# Reading mutations in a minibinder for a DUF3850 protein

The surface this binder covers on its target, a DUF3850 domain-containing protein from Bacillota, spans several strands, a short stretch of helix and neighbouring loops. It mixes charged, aromatic and aliphatic side chains.

Target sequence: MKEHSLKLRQPYYADVESGKKTFEIRKADRNYEVGDVLILEEVECANDLSYRFTGRNLLRRIVYITDFMQRAGYVVLGLEPYCDDYNVGSESLTTVDEVTAYDPHVDKV

Starting sequence of the 66-residue minibinder: PNYDFENMSMDELMKLAKEFIQQMKDKGIDKKIWKNAEEIYEDMIIHGEYKEDVIQFLQIMFNLLQ

Folding the sequences together gives this model.
């Protein structure tokens, strides 16, 4: 399964971190699949509209994907918390059980 | 031009944000900057946004347009 690094602006990062937001809406500019992992990297918007990484991140697993009623080219990713004890050979071959997650969104700022 | 963002509706703020992005393009603001602004705007349309965050976004663009 793949890992995807995505930027997440501070307000939405806080909502994921707290558990309020359990989904991400993203442009399907890459091949998202159920079981893939999102690395949600916190960013803040600078006074020139550039993004600056704060150094924090969150891990989430995709457990659901739909484009129902979305703008063309966008998908909704249903997410669950992901254990970052990942040195277990980040998957060599083993299929892991799917579990429920939550998430928020950033491909935005 | 003076804006009273705090008294504007969210719909008015989002319309103004689109207008500011166009003005940035028209003035030849650095392409990286107005591309970032477009990404922020699209994200706000798709996910919604807090009013104070939209106001901050507008203030940054307004300052860049001066």
């Amino acid at each position: 399964m793949k890992e995807h690094s995505l930027k997440l602006r501070q307000p939405y990062y806080a909502d994921v971190e707290s558990g309020k937001k359990t989904f991400e809406i993203r442009k399907a500019d890459r091949n998202y699949e159920v079981g893939d992992v999102l690395i949600l990297e916190e960013v803040e918007c600078a006074n020139d509209l550039s993004y600056r990484f704060t150094g924090r991140n969150l891990l989430r697993r995709i457990v659901y994907i739909t484009d129902f009623m979305q703008r063309a080219g966008y998908v909704v990713l249903g997410l669950e918390p992901y254990c970052d004890d990942y040195n277990v050979g980040s998957e060599s071959l083993t299929t892991v059980d799917e579990v429920t997650a939550y998430d928020p969104h950033v491909d935005k700022v | 031009p003076n804006y009273d963002f705090e008294n504007m509706s969210m719909d008015e703020l989002m319309k103004l944000a689109k207008e500011f992005i166009q003005q940035m393009k028209d003035k030849g603001i650095d392409k990286k900057i107005w591309k970032n602004a477009e990404e922020i705007y699209e994200d706000m349309i798709i996910h919604g946004e807090y009013k104070e965050d939209v106001i901050q976004f507008l203030q940054i663009m307004f300052n860049l347009l001066q």

Every structure and outcome here is a computed prediction, untested by experiment. Each mutant is compared with the baseline, the best design up to that point, and all mutations are in the binder.

## 1. N36A/I40V

Is complex formation favoured or disfavoured by N36A/I40V? Disfavoured, in the prediction. In the baseline's second helix, Asn36 hydrogen-bonds to the backbone of target Leu49, and binder Ile40 rests against target Leu49 and Tyr51. Alanine cannot make that side-chain bond, and valine has less reach. Either change could explain why the mutant cannot be placed reliably on the target. The starting design stays.

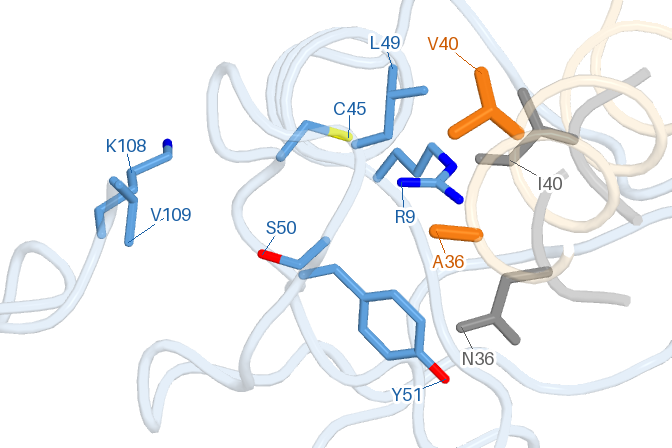
N36A/I40V near target Leu49 and Tyr51, with old side chains in gray, new ones in orange and target residues in blue. Each close-up shows one of several predicted models, with close polar atoms joined by dashes; a bond that most other predictions lack is treated as absent in the text.

## 2. I40K/E42R

Is I40K/E42R harmful or helpful to the complex? It is predicted to be harmful. Lysine puts a charge where binder Ile40 meets target Leu49 and Tyr51. Arginine reverses the charge of binder Glu42, which grazes target Arg71 and Tyr74. Burying a charge or repelling that target arginine could be costly, but no dependable binding mode emerges to confirm either. Both mutations are dropped.

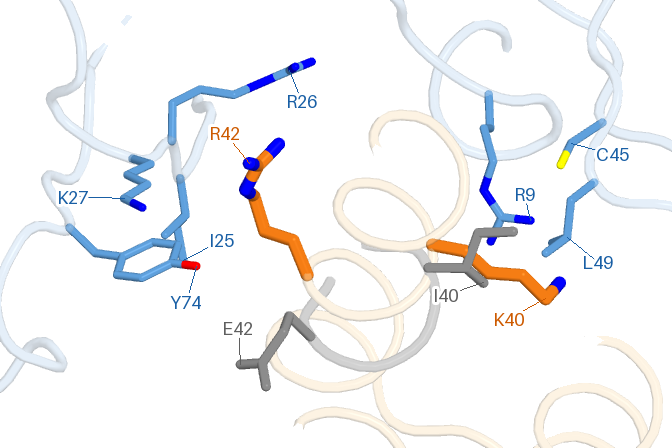
I40K/E42R with target Arg9, Leu49 and Tyr74.

## 3. E49P/F57Q

What is the predicted effect of E49P/F57Q on binding? Positive. Binder Phe57, in the third helix, leans on target Leu49, whereas glutamine only brushes target Arg9, Cys45 and Leu49. The binder's loop position 49 stays in faint contact with target Tyr12. Elsewhere, binder Asp43 gains a salt bridge to target Arg9, and binder Leu64 meets target Asp48. A stiffer loop or a less bulky helix face may let the binder settle better. Both mutations enter the baseline.

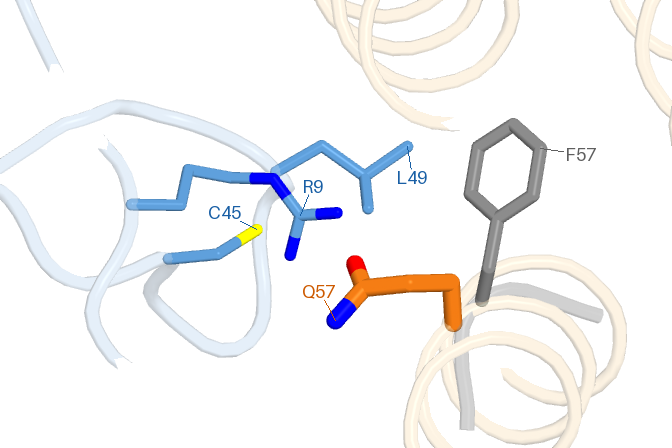
F57Q with target Arg9, Cys45 and Leu49.

## 4. H47Q

Is it true that H47Q would leave binding unaffected? No, predicted binding rises. At the end of the binder's second helix, histidine and glutamine both lie against target Tyr12 and hydrogen-bond to target Lys21. The contacts therefore do not explain the gain, although a flexible amide may fit this partly polar site more easily than a ring. Gln47 is kept.

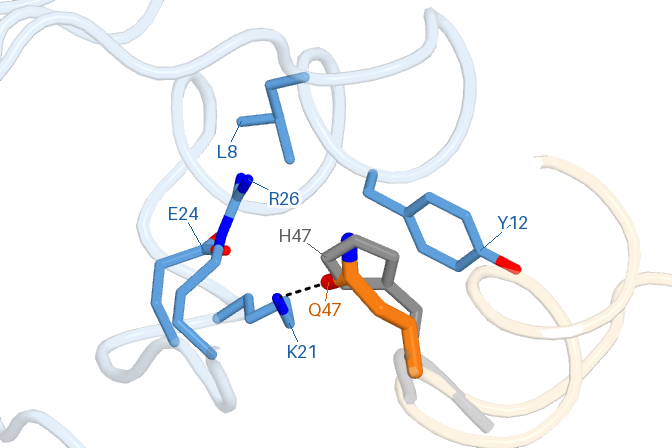
H47Q with target Tyr12, Lys21 and Glu24.

## 5. I33V/A37M

Does I33V/A37M favour or disfavour complex formation? It strongly disfavours the modelled complex. Both second-helix positions go from glancing contact to closer packing with target Leu49. Binder Asn36 gains a bond to that leucine's backbone, but binder Ile40 loses its hold on it. The longer methionine may crowd the site and shift the helix, though its effect is not isolated. The baseline stands.

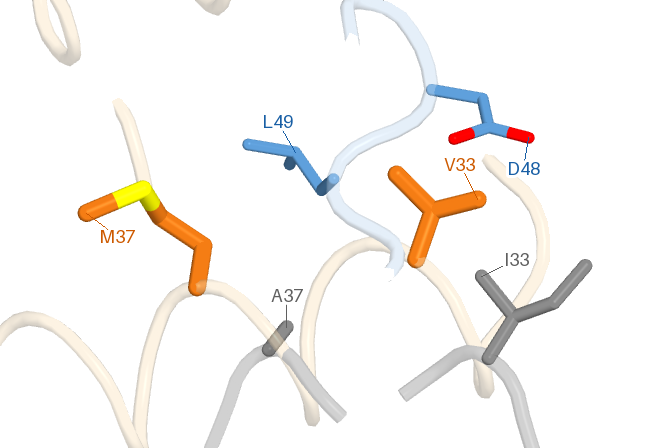
I33V/A37M with target Asp48 and Leu49.

## 6. L64Q

Does L64Q harm or help the complex? It harms it, by prediction. Binder Leu64, late in the third helix, covers target Leu49, while glutamine instead bonds to the backbone of target Asn47. Farther off, binder Gly48 and Tyr50 lose hydrogen bonds to target Tyr12 and Asp15, although binder Asp53 gains one to the former. The new polar contacts apparently do not repay what is lost, so the binder keeps its leucine.

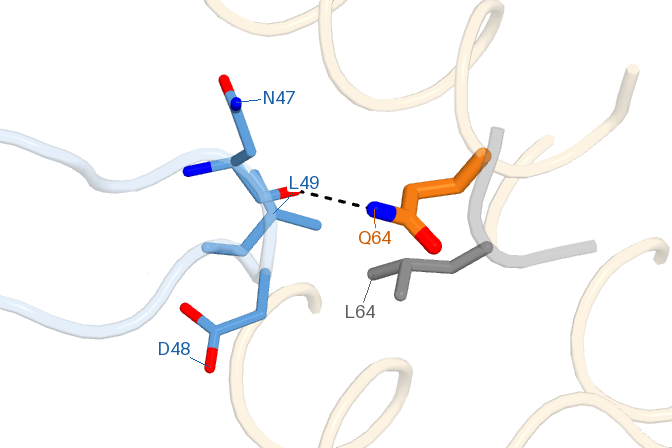
L64Q with target Asn47, Asp48 and Leu49.

## 7. I33W/E42M/P49M

What is the computed effect of I33W/E42M/P49M on binding? Negative. The binder docks differently. Its Glu42 hydrogen-bonds to target Tyr74 in the baseline, but the methionine lies among target Arg9, Cys45 and Leu49. Binder Trp33 finds no lasting partner, and binder position 49 moves from the edge of target Tyr12 toward target Lys27 and Tyr74. The added nonpolar bulk may encourage this poorer arrangement. None of the mutations is retained.

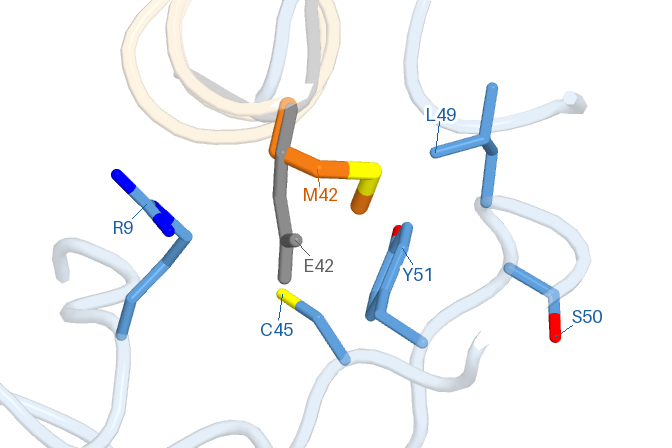
E42M near target Arg9, Cys45 and Leu49, with the old binder laid onto the new pose.

## 8. D43E/I45V/I46A

Would D43E/I45V/I46A leave binding unaffected? No, binding is expected to rise. In the second helix, Glu43 keeps the salt bridge to target Arg9, and its longer chain also lies along that arginine and target Tyr12. Binder Ala46 gives up target Ile25 but keeps target Tyr74, while binder Val45 remains at the fringe of target Arg71.

Binder Asn36 and Gln47 gain hydrogen bonds to the target's Leu49 backbone and Glu24, respectively, though some contacts with target Cys45, Tyr51 and Tyr74 go. More reach at one position and less bulk nearby may seat the helix better. All three mutations carry forward.

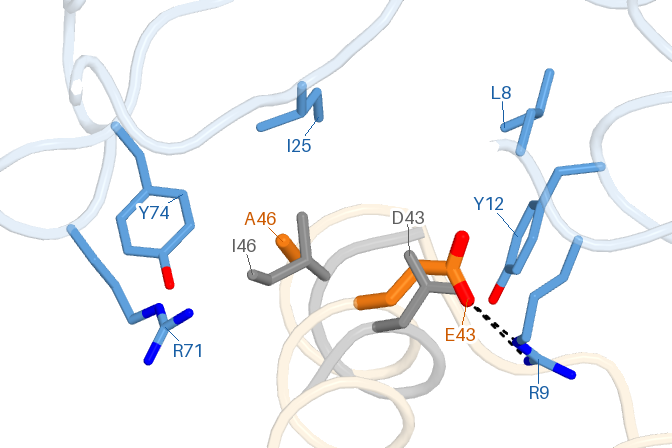
D43E and I46A with target Arg9, Tyr12, Ile25 and Tyr74.

## 9. E43Y/Y50F

Is complex formation favoured or disfavoured by E43Y/Y50F? Heavily disfavoured, according to the prediction. Tyrosine lacks the charge that pairs binder Glu43 with target Arg9. In the binder's loop, Tyr50 lies over target Pro11 and Tyr12 and hydrogen-bonds to target Asp15, and phenylalanine has no hydroxyl to offer. The mutant finds no convincing placement, plausibly because these polar anchors are removed. It is set aside.

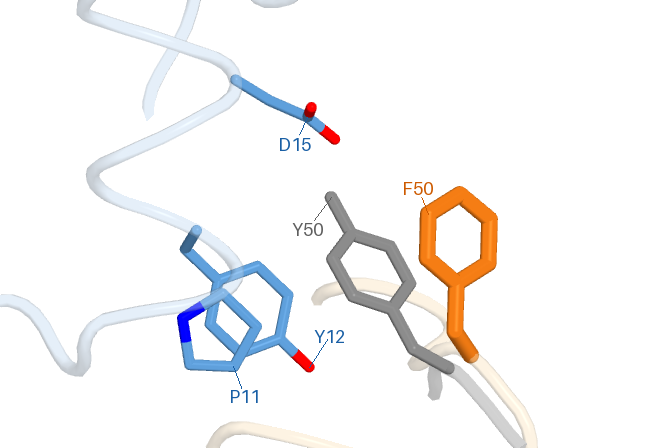
Y50F near target Pro11, Tyr12 and Asp15, with the mutant laid onto the earlier design's pose.

## 10. A37F/E43Q

Is A37F/E43Q harmful or helpful to the modelled complex? Very harmful. Glutamine resembles binder Glu43 in size but cannot form its salt bridge with target Arg9. Phenylalanine adds a large ring where binder Ala37 just reaches target Leu49. The mutant's docking is uncertain, so lost charge and crowding are both inferences, consistent with mutants 9 and 5. The baseline is unchanged.

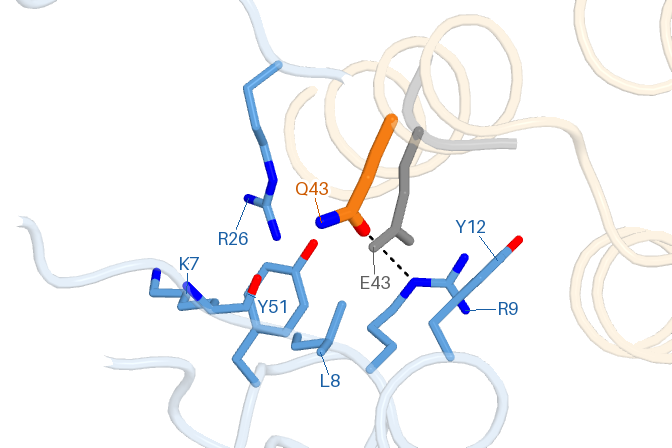
E43Q with target Lys7, Arg9 and Tyr12.

## 11. I33T/V54A

What is the effect of I33T/V54A on predicted binding? Positive. Binder Thr33 sits against target Leu49 as isoleucine does, and position 54 in the third helix has no persistent target contact before or after. Binder Glu42 regains its hydrogen bond to target Tyr74. The local contacts leave the gain unexplained, though a small adjustment between the helices is possible. This mutant becomes the baseline.

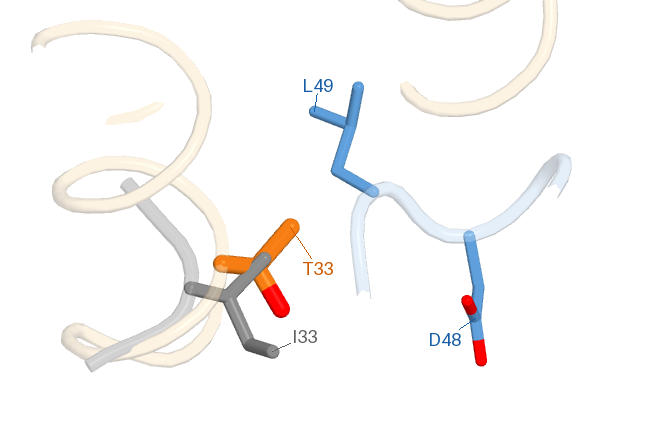
I33T with target Asp48 and Leu49.

## 12. D53G/L64D

Is it true that D53G/L64D would leave binding unaffected? No, computed binding drops sharply. Binder Asp53 forms a salt bridge with target Arg9 and touches target Pro11. Glycine removes that side chain and may loosen the third helix. Replacing binder Leu64 with aspartate puts a negative charge beside the target's acidic Asp48 and nonpolar Leu49. Either could explain the absence of a well-defined complex, and neither is kept.

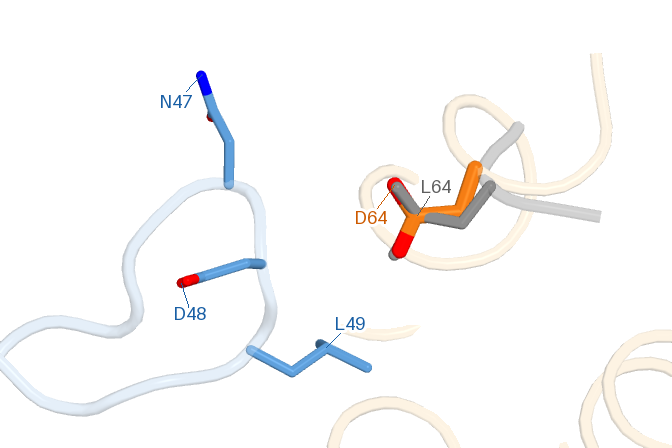
L64D with target Asn47, Asp48 and Leu49.

## 13. K51R/F62Y

Does K51R/F62Y favour or disfavour complex formation? Neither; predicted formation is about the same. These third-helix positions make no sustained contact with the target in either design, which probably explains why conservative changes are tolerated. Binder Gln47 picks up contact with target Ile25 without evident benefit. The baseline stays.

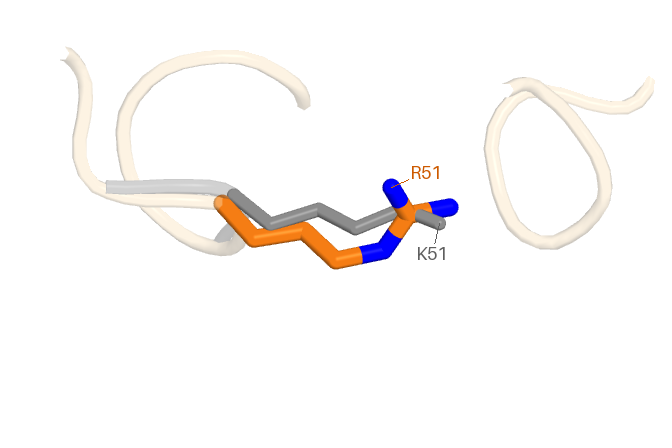
K51R, with no target residue close enough to be drawn.

## 14. N36S

Is N36S harmful or helpful to the complex? Severely harmful, as modelled. Like binder Asn36, serine contacts target Leu49 and bonds to its backbone. The losses come farther along the helix: the salt bridge from binder Glu39 to target Lys7, and the hydrogen bond from binder Glu42 to target Tyr74. The shorter side chain may hold its bond only by drawing the helix out of position. Asparagine remains.

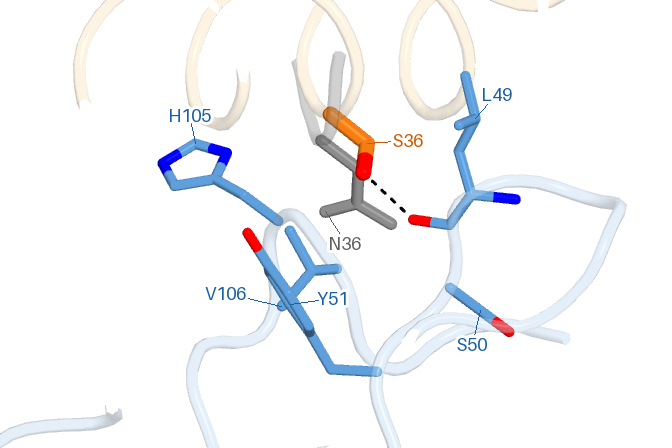
N36S with target Leu49, Ser50 and Tyr51.

## 15. M24V/L64K

What is the expected effect of M24V/L64K on binding? Strongly negative. Met24, in the binder's first helix, lightly contacts target Leu49, and valine falls short of it. Binder Lys64 stays against target Asp48 but also loses target Leu49. Polar links to target Lys7, Tyr74 and the Ile25 backbone disappear too. Uncovering the target leucine may unsettle the wider interface. The mutant is discarded.

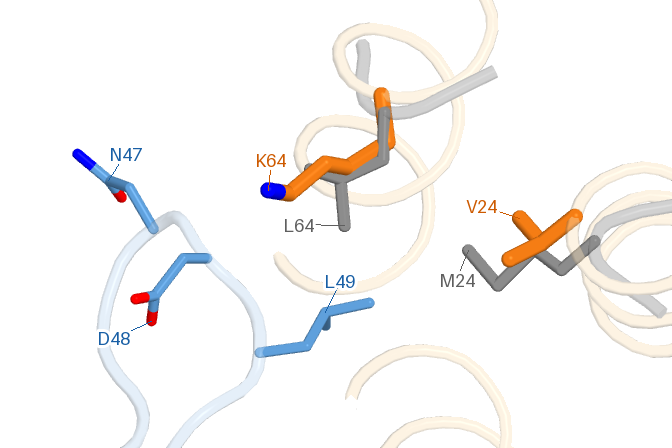
M24V/L64K with target Asn47, Asp48 and Leu49.

## 16. T33I/Q47V

Would binding be unaffected by T33I/Q47V? No, it is predicted to fall steeply. Binder Gln47 hydrogen-bonds to target Lys21, Glu24 and the Ile25 backbone, whereas valine offers only nonpolar contact with that isoleucine. The restored binder Ile33 merely skims target Asp48 and Leu49. Binder Asn36 switches its bond from the backbone of target Leu49 to that of Asp48, and binder Glu39 loses its salt bridge. Losing the glutamine's network is a likely cause, but the reversion may contribute. The baseline holds.

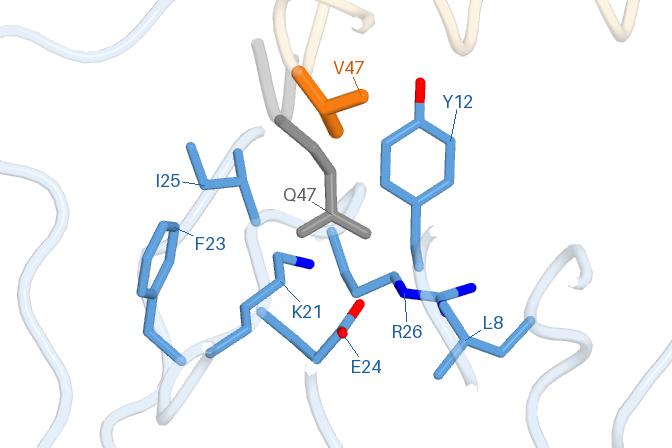
Q47V with target Tyr12, Lys21, Glu24 and Ile25.

## 17. Q23M/K51R/E52D

Is complex formation favoured or disfavoured by Q23M/K51R/E52D? Favoured, in the prediction. Position 23 in the binder's first helix and positions 51 and 52 in its third have no stable target contact before or after, so the contacts do not account for the improvement. An effect on the binder's own fold is conceivable. All three mutations are adopted.

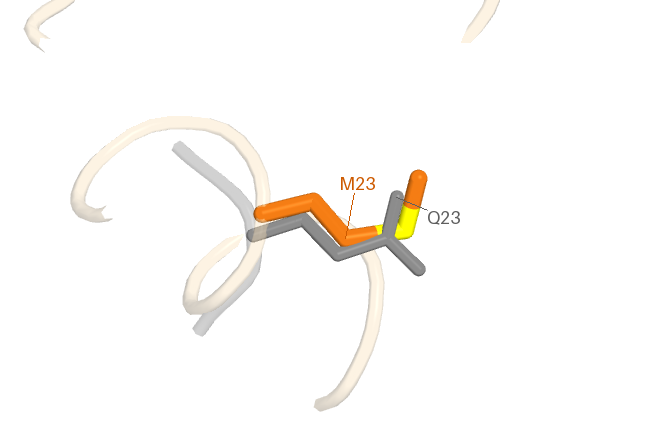
Q23M, with no target residue near enough to be drawn.

## What this target wants from a binder

Mutant 17 is the best design overall. It is predicted to bind far better than the starting design, with a confidently modelled interface.

Final sequence: PNYDFENMSMDELMKLAKEFIQMMKDKGIDKKTWKNAEEIYEEMVAQGPYRDDAIQQLQIMFNLLQ

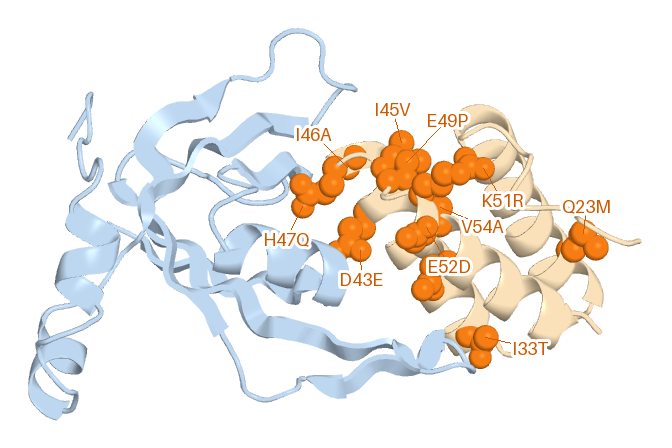
The whole final complex, with the target in pale blue, the binder in pale orange and side chains that differ from the start as orange spheres.

The predictions favour a snug enclosure around target Leu49, built from binder Met24, Thr33, Asn36, Ile60 and Leu64. Single mutations support asparagine at 36, which reaches the target backbone, and nonpolar leucine at 64.

Across the rest of the site they favour matched polar groups. Binder Glu43 and Asp53 pair with target Arg9, with binder Ile40 alongside, while binder Glu39 and Glu42 pair with target Lys7 and Arg71. Glutamine at binder position 47, also supported by a single mutation, links target Lys21, Glu24 and the Ile25 backbone. The binder's small Ala46 fits against target Tyr74, and its loop residues Gly48 and Tyr50 hydrogen-bond to target Tyr12 and Asp15.

The predictions argue against shortening binder position 36 or making 64 polar or charged. With less certainty, because the mutations come in combination, they also discourage bulk at 37, positive charge at 40 and 42, loss of the acids at 43 and 53, and loss of the hydrogen-bonding groups at 47 and 50.